# Swapping side chains on a minibinder for an NlpC/P60 protein

A methionine juts from a helix of the target, an NlpC/P60 domain-containing protein from Selenomonadaceae, with aromatic side chains nearby and charged ones in the neighboring loops. The starting design, a 92-residue minibinder with four helices, was modeled against this patch.

Target sequence: MEDIGKYIGITHKYAGADFDKCDCFGLVQLFYKEHGWSQSFDDGKPYPTEDEYAQPKYWRRLYEYLLRNFTEVDYKDLSFGDVVVFEINGCIHLGIYLEYGKLLAMEVPAVEGESKSTIYHRGMWTQCFKYGFRRNDA

Starting binder: MTALERAKELLEQVKNSNLTEEEFQELLREFAKVYKEFRRENQGNDAADGTFDEKYEVLEQMMEIFKERHGGDPSIDFEKILMGVLYLMMSN

The two are predicted to dock like this:
Amino acid sequence: MEDIGKYIGITHKYAGADFDKCDCFGLVQLFYKEHGWSQSFDDGKPYPTEDEYAQPKYWRRLYEYLLRNFTEVDYKDLSFGDVVVFEINGCIHLGIYLEYGKLLAMEVPAVEGESKSTIYHRGMWTQCFKYGFRRNDA
Amino acid sequence: MTALERAKELLEQVKNSNLTEEEFQELLREFAKVYKEFRRENQGNDAADGTFDEKYEVLEQMMEIFKERHGGDPSIDFEKILMGVLYLMMSN
Repeated sequence: MEDIGKYIGITHKYAGADFDKCDCFGLVQLFYKEHGWSQSFDDGKPYPTEDEYAQPKYWRRLYEYLLRNFTEVDYKDLSFGDVVVFEINGCIHLGIYLEYGKLLAMEVPAVEGESKSTIYHRGMWTQCFKYGFRRNDA
Repeated sequence: MTALERAKELLEQVKNSNLTEEEFQELLREFAKVYKEFRRENQGNDAADGTFDEKYEVLEQMMEIFKERHGGDPSIDFEKILMGVLYLMMSN
């Protein structure tokens, strides 16, 4: 089993994508980069501003990119490395499916400098599950 | 006292009291606090997985008991209550 511990406790920072600091999207990019997976998350548009990042239209943009460029998977077919989209309190969030119902994600809500990456366990996020996405070069 | 023992104590309070919605939500906030403390203390500890499942089962039982007692009251939005506690459990 891979050592997932290095991805836990990374402090939230807008537009961050490294082990020092990351945001929700950056955590997924970091995880993919570390695994040598070549799937791009760049949809050819500028990274949203901080104001845009919190708005539903940014999440619609990301969601539409995932629909176009990933393969959708049902909850029951999730496997290691799949991107999970979940919704709670009217906000959409991303996580990475690990194994046994565990999800690597940024804590909700995204509070700059306070929220940290964590493992959510089965039950907690599964009630909020919306979509699963598998990279096309899996 | 372990986090699981505390969670079970909260379940016993639900079983033994006819709580109002407000009182139940206060108890759910305490449950979420217990769950979050356990999560933070046990990140990356695979041996804790079964205990996370057991705690979530406690939450499910608390919700089922409350719904059984108040299911005829159309002013109570049980999904909103569940989503509220899940939000607290997921937050810092």

Every structure and binding outcome here was computed, not measured. Each mutant was made from the best design so far, called the baseline, and compared with it.

## M90L

This swap in binder helix 4 came out far behind in the prediction. Met90 had nestled against the target's Phe86, Ile88, Tyr120, Met124 and Trp125, its backbone hydrogen-bonded to Tyr120. The mutant had no reliable pose, suggesting that shorter, branched leucine could not fit this hydrophobic pocket as flexible methionine did.

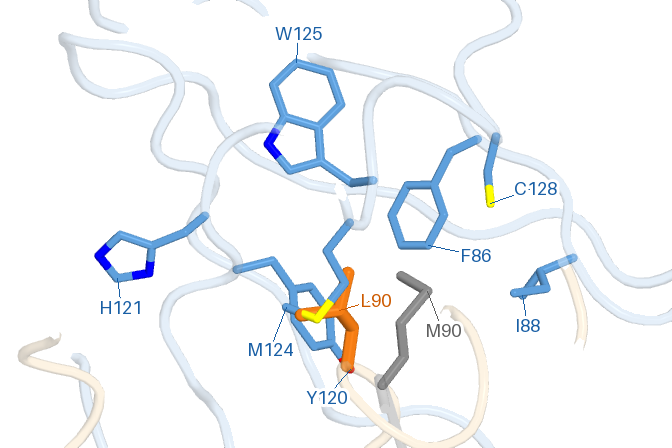
M90L laid onto the baseline pose, with the old side chain gray, the new one orange and target residues, including Phe86, Tyr120 and Trp125, blue. The close-ups each come from a single predicted structure, whose polar contacts are dashed; the text follows the consensus of the predictions, so the two can differ.

## Y35W + L86T

Predicted affinity decreased sharply. In binder helix 2, Tyr35 had rested on the target's Met124, whereas tryptophan found no steady partner. In helix 4, Leu86 had leaned on the target's Gln127, which the smaller, more polar threonine only grazed. Binder Gln43 also lost its contacts, though Met83 gained one with target Ile88. Either swap could have been responsible.

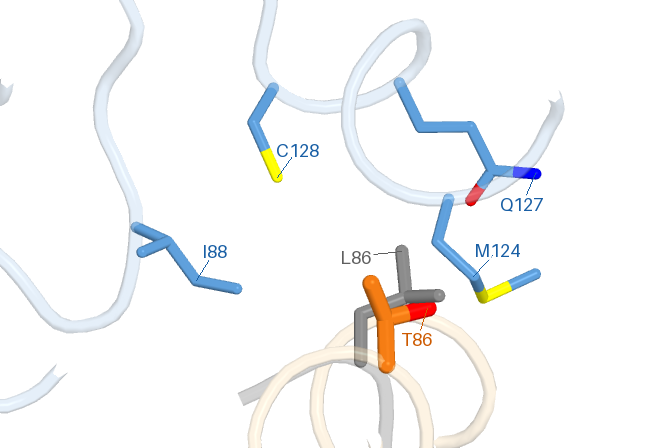
L86T beside target Ile88, Met124, Gln127 and Cys128.

## Y35M + Y56L

Replacing both tyrosines was predicted to destabilize the complex greatly, and no convincing pose emerged. Binder Tyr35 had touched target Met124, while Tyr56 in helix 3 had hydrogen-bonded to the target's Gln127 and Gly123 backbone. Leucine lacks the hydroxyl for those bonds, which may explain part of the loss.

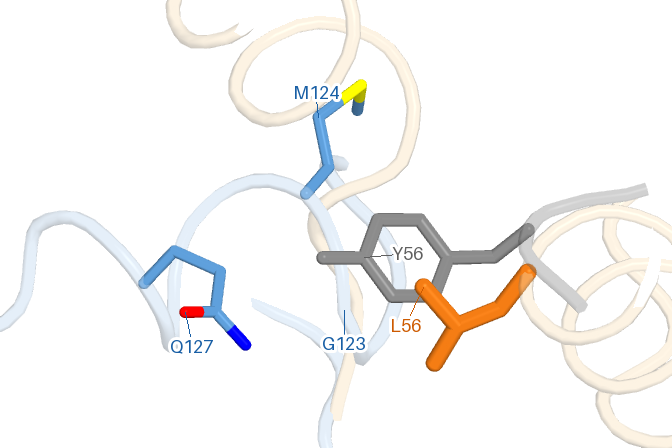
Y56L laid onto the baseline pose near target Gly123, Met124 and Gln127.

## D53W

This helix 3 mutant fell far behind in the prediction. Binder Asp53 had formed a salt bridge with the target's Arg122, and with tryptophan the binder could not be placed confidently. Losing the charge, adding a bulky ring or both probably caused the drop.

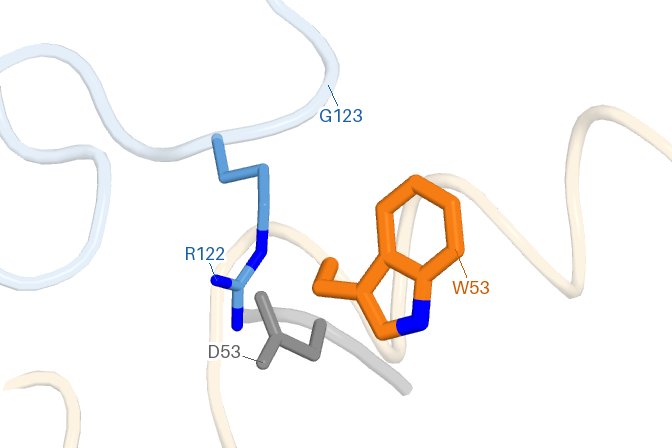
D53W laid onto the baseline pose near target Arg122 and Gly123.

## Y35S + D53H

Predicted affinity again decreased steeply, with no dependable pose. Serine offers little to replace Tyr35's ring against target Met124, and histidine has no negative charge for target Arg122. Both losses were plausible causes.

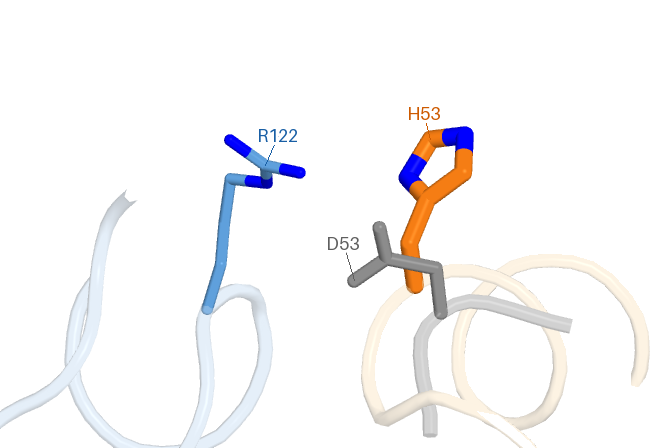
D53H laid onto the baseline pose beside target Arg122.

## E9A

The mutant came out ahead in the prediction and became the baseline. Neither glutamate nor alanine at this helix 1 position made steady contact with the target, so the interface did not explain the gain. Alanine's preference for helices may have helped the binder's fold.

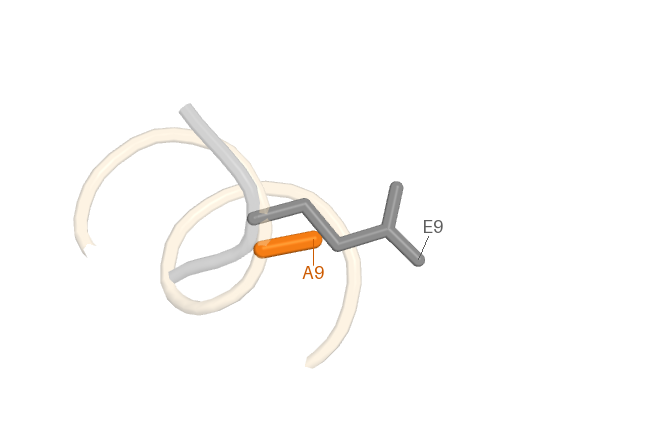
E9A, with no target residue close enough to draw.

## D46E + P74E

Predicted affinity increased, and both swaps were carried forward. Asp46 in binder helix 3 had made a salt bridge with target Lys102, which the longer glutamate did not keep. Loop position 74 had no steady target contact before or after. The contacts left the gain unexplained, but that bridge appeared dispensable.

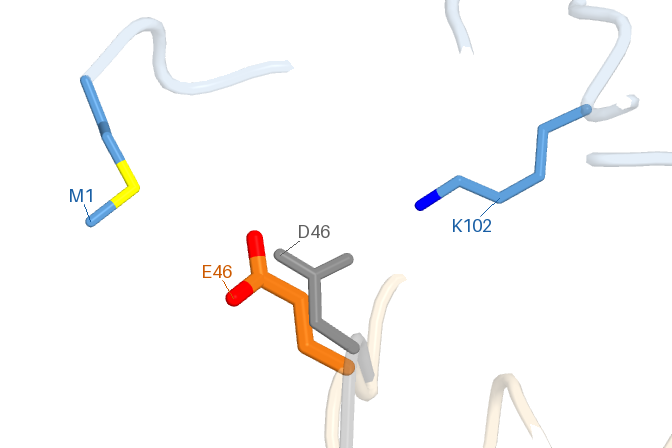
D46E with target Met1 and Lys102.

## G44S + D53R + M83V + Y87R

Together these were predicted to destabilize the complex severely, leaving no trustworthy pose. Binder Tyr87 in helix 4 had lain against the target's Ile88, Asn89 and Val108, a largely nonpolar surface that probably suits arginine poorly. D53R put a positive charge where target Arg122 had met a negative one. Binder Gly44 and Met83 had only brushed the target, though neither swap could be ruled out.

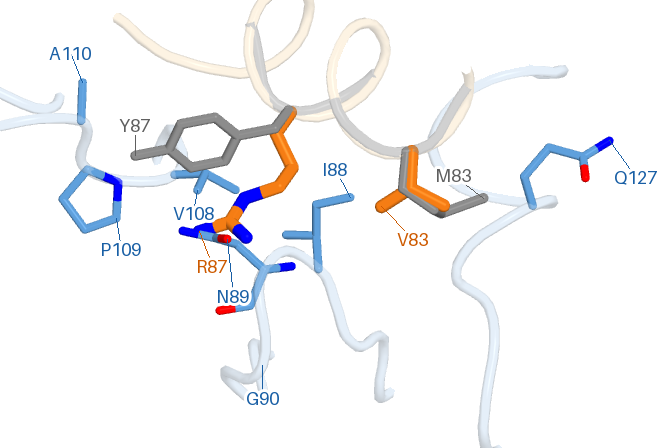
Y87R and M83V laid onto the baseline pose near target Ile88, Asn89, Val108 and Pro109.

## R40H + Q43V + D53E + F78H

This mutant finished far behind in the prediction, without a reliable pose. In the baseline, Arg40 of helix 2 had paired with target Glu107, and loop residue Gln43 had hydrogen-bonded to target Thr118. D53E kept the charge facing target Arg122 but lengthened its reach. Phe78 in helix 4 had no steady target contact and may have supported the fold. The effects could not be separated here.

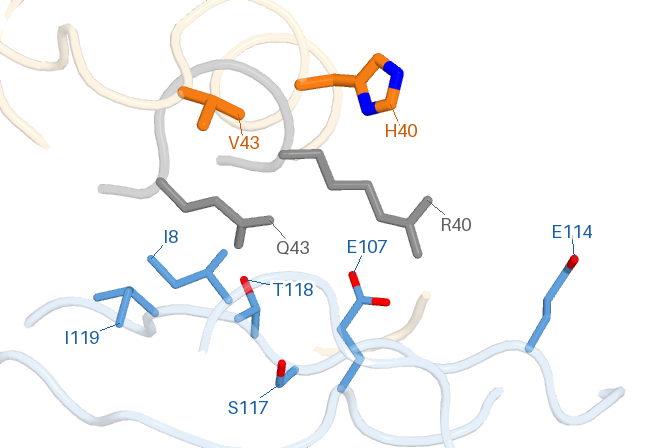
Q43V and R40H laid onto the baseline pose near target Ile8, Glu107 and Thr118.

## F31Y + R40H + Q43V + E79R

This combination was predicted to stabilize the complex and became the baseline. His40 hydrogen-bonded to target Glu107 in place of the salt bridge. Val43 gave up glutamine's hydrogen bond but still fitted against the target's Ile8, Thr118 and Ile119. In helix 4, Arg79 gained hydrogen bonds to the side chain and backbone of target Gln127, while position 31 in helix 2 remained without a steady partner.

Arg79 was a plausible contributor, though never tested alone. Because R40H and Q43V were tolerated here, the previous loss more likely involved D53E or F78H.

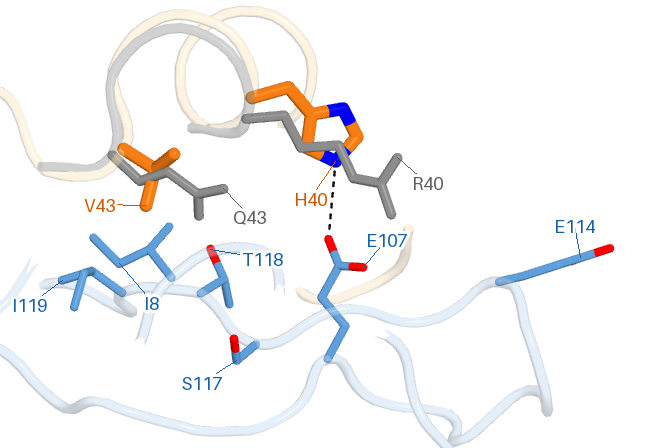
Q43V and R40H with target Ile8, Glu107, Thr118 and Ile119.

## N18D + K55L

Predicted affinity increased, so both swaps joined the baseline. Neither loop position 18 nor helix 3 position 55 engaged the target steadily, before or after. The contacts offered no explanation, although an effect within the binder was possible.

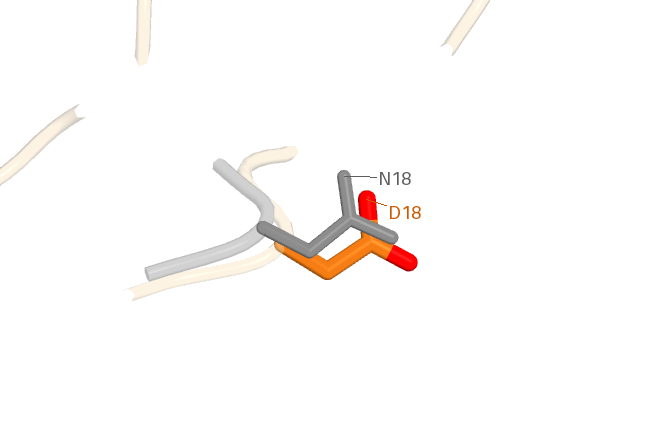
N18D, with no target residue within drawing range.

## M89S + S91N

The prediction was about level, and the baseline stayed. Near the binder's C-terminus, Ser89 still touched target Met124, as methionine had. Asn91 lost Ser91's backbone hydrogen bond to the backbone of target Val108, but binder Asn92 took it over, and Tyr31 reached Met124. These and other shifts may have canceled out.

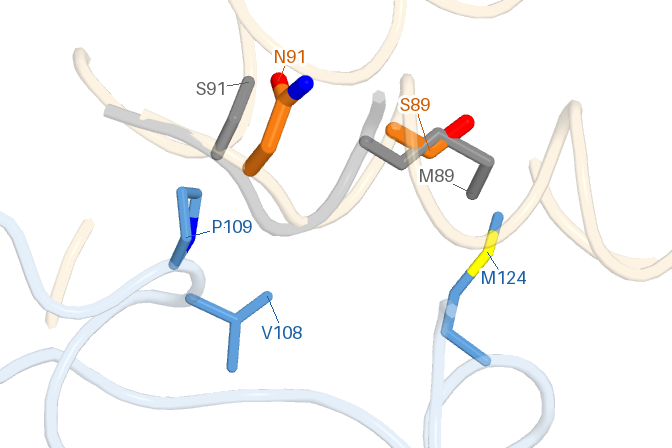
S91N and M89S with target Val108, Pro109 and Met124.

## K80E

Reversing this helix 4 charge left predicted affinity essentially unchanged, and the swap was not kept. Neither side chain had a lasting target contact, consistent with the neutral result.

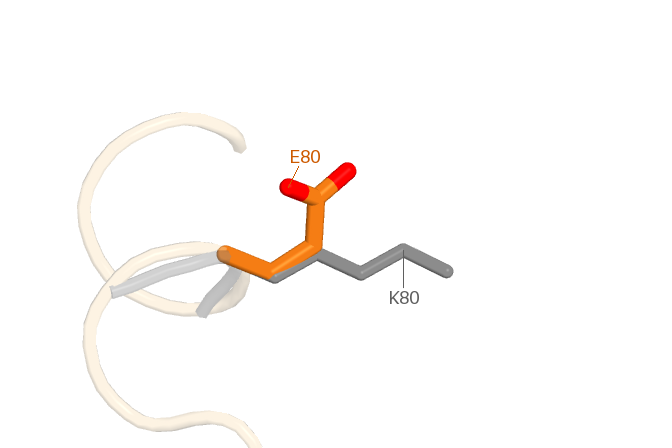
K80E, with no target residue near enough to show.

## N16D + E26A + K33A + T51E

This mutant roughly tied with the baseline in the prediction and was set aside. Its swaps, spread over helices 1 to 3, involved no steady target contacts, old or new.

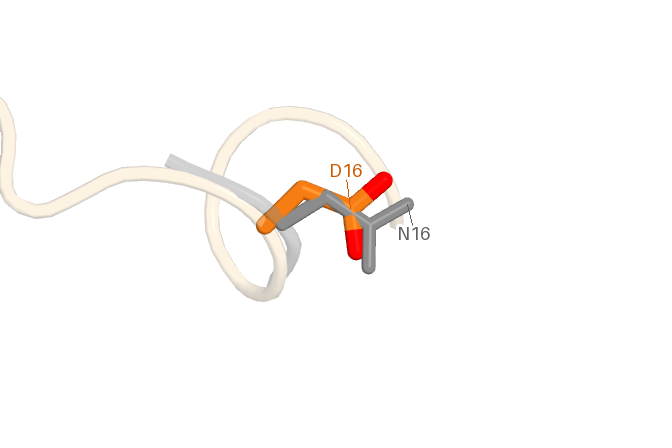
N16D, with no target residue close enough to appear.

## R39K + M83N

Predicted affinity decreased. In binder helix 2, Lys39 kept arginine's contacts with target Thr118 and Tyr120 but lost the salt bridge to Glu107. Position 83 in helix 4 touched the target only lightly either way. Binder His40, Val43 and Asp53 also lost contacts, although Tyr56 gained a hydrogen bond. Arginine's broad charged tip may have organized this region better, but its role was not isolated.

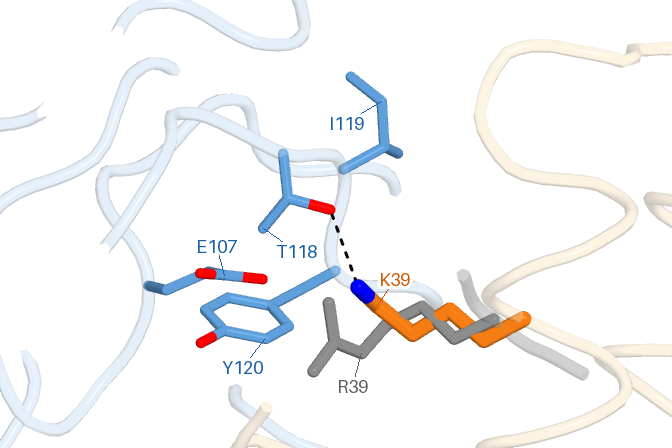
R39K with target Glu107, Thr118, Ile119 and Tyr120.

## R39L + H40N + Y56H + M90F

These swaps were predicted to destabilize the complex heavily, and no credible pose remained. Leucine could not reproduce Arg39's polar bonds, while H40N and Y56H altered the partners of target Glu107 and Gly123. Phenylalanine may have been too rigid for the pocket Met90 had filled. Any of these could have contributed.

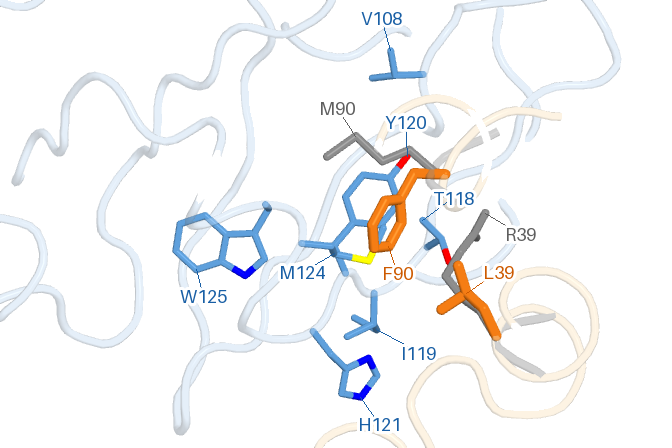
M90F and R39L laid onto the baseline pose near target Thr118, Tyr120, Met124 and Trp125.

## D49T + F52Y

This helix 3 pair came out behind in the prediction. Asp49 had formed a salt bridge with target Lys102 and a hydrogen bond with His121, but neutral threonine merely skimmed both. Tyr52 kept phenylalanine's contact with His121, while binder Tyr56 traded packing against Met124 for a bond to Gln127. Losing the carboxylate seemed the likelier cause, though neither swap was tested alone.

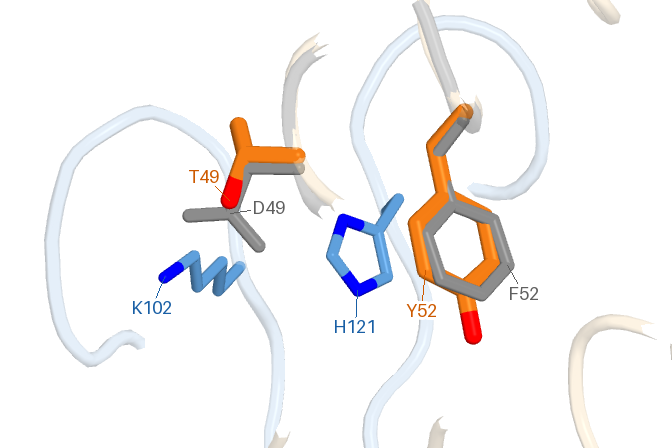
D49T and F52Y with target Lys102 and His121.

## The final design and what the target wants

The best design carried E9A + N18D + F31Y + R40H + Q43V + D46E + K55L + P74E + E79R. It came out far ahead of the start in the prediction, with a confidently modeled interface.

Final binder: MTALERAKALLEQVKNSDLTEEEFQELLREYAKVYKEFRHENVGNEAADGTFDELYEVLEQMMEIFKERHGGDESIDFRKILMGVLYLMMSN

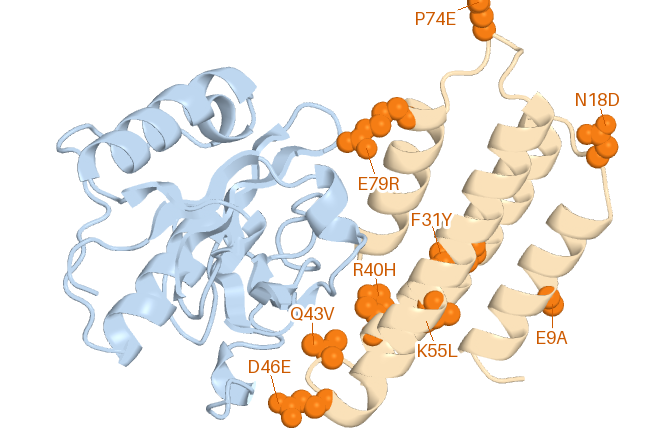
The final complex, with the target pale blue, the binder pale orange and side chains that differ from the start as orange spheres.

The predictions favored a hydrophobic center, with the binder's flexible Met90 in the pocket beside target Met124. Binder Tyr35, Tyr56 and Leu86 added large side chains against Met124, and Tyr87 covered target Ile88 and Val108, although these were only swapped in combinations.

Around that center, the predictions favored matched polar partners: binder Asp53 for target Arg122, Asp49 for Lys102 and His121, Arg39 and His40 for Glu107, and Arg79 for Gln127. A small hydrophobic valine was enough at binder position 43, and the salt bridge at 46 was expendable.

The clearest swaps to avoid were leucine at binder position 90 and tryptophan at 53, each very costly alone. More tentatively, the predictions argued against any other replacement of Met90 or Asp53, and against giving up Arg39, Asp49 or the interface tyrosines, even for a chemically similar side chain.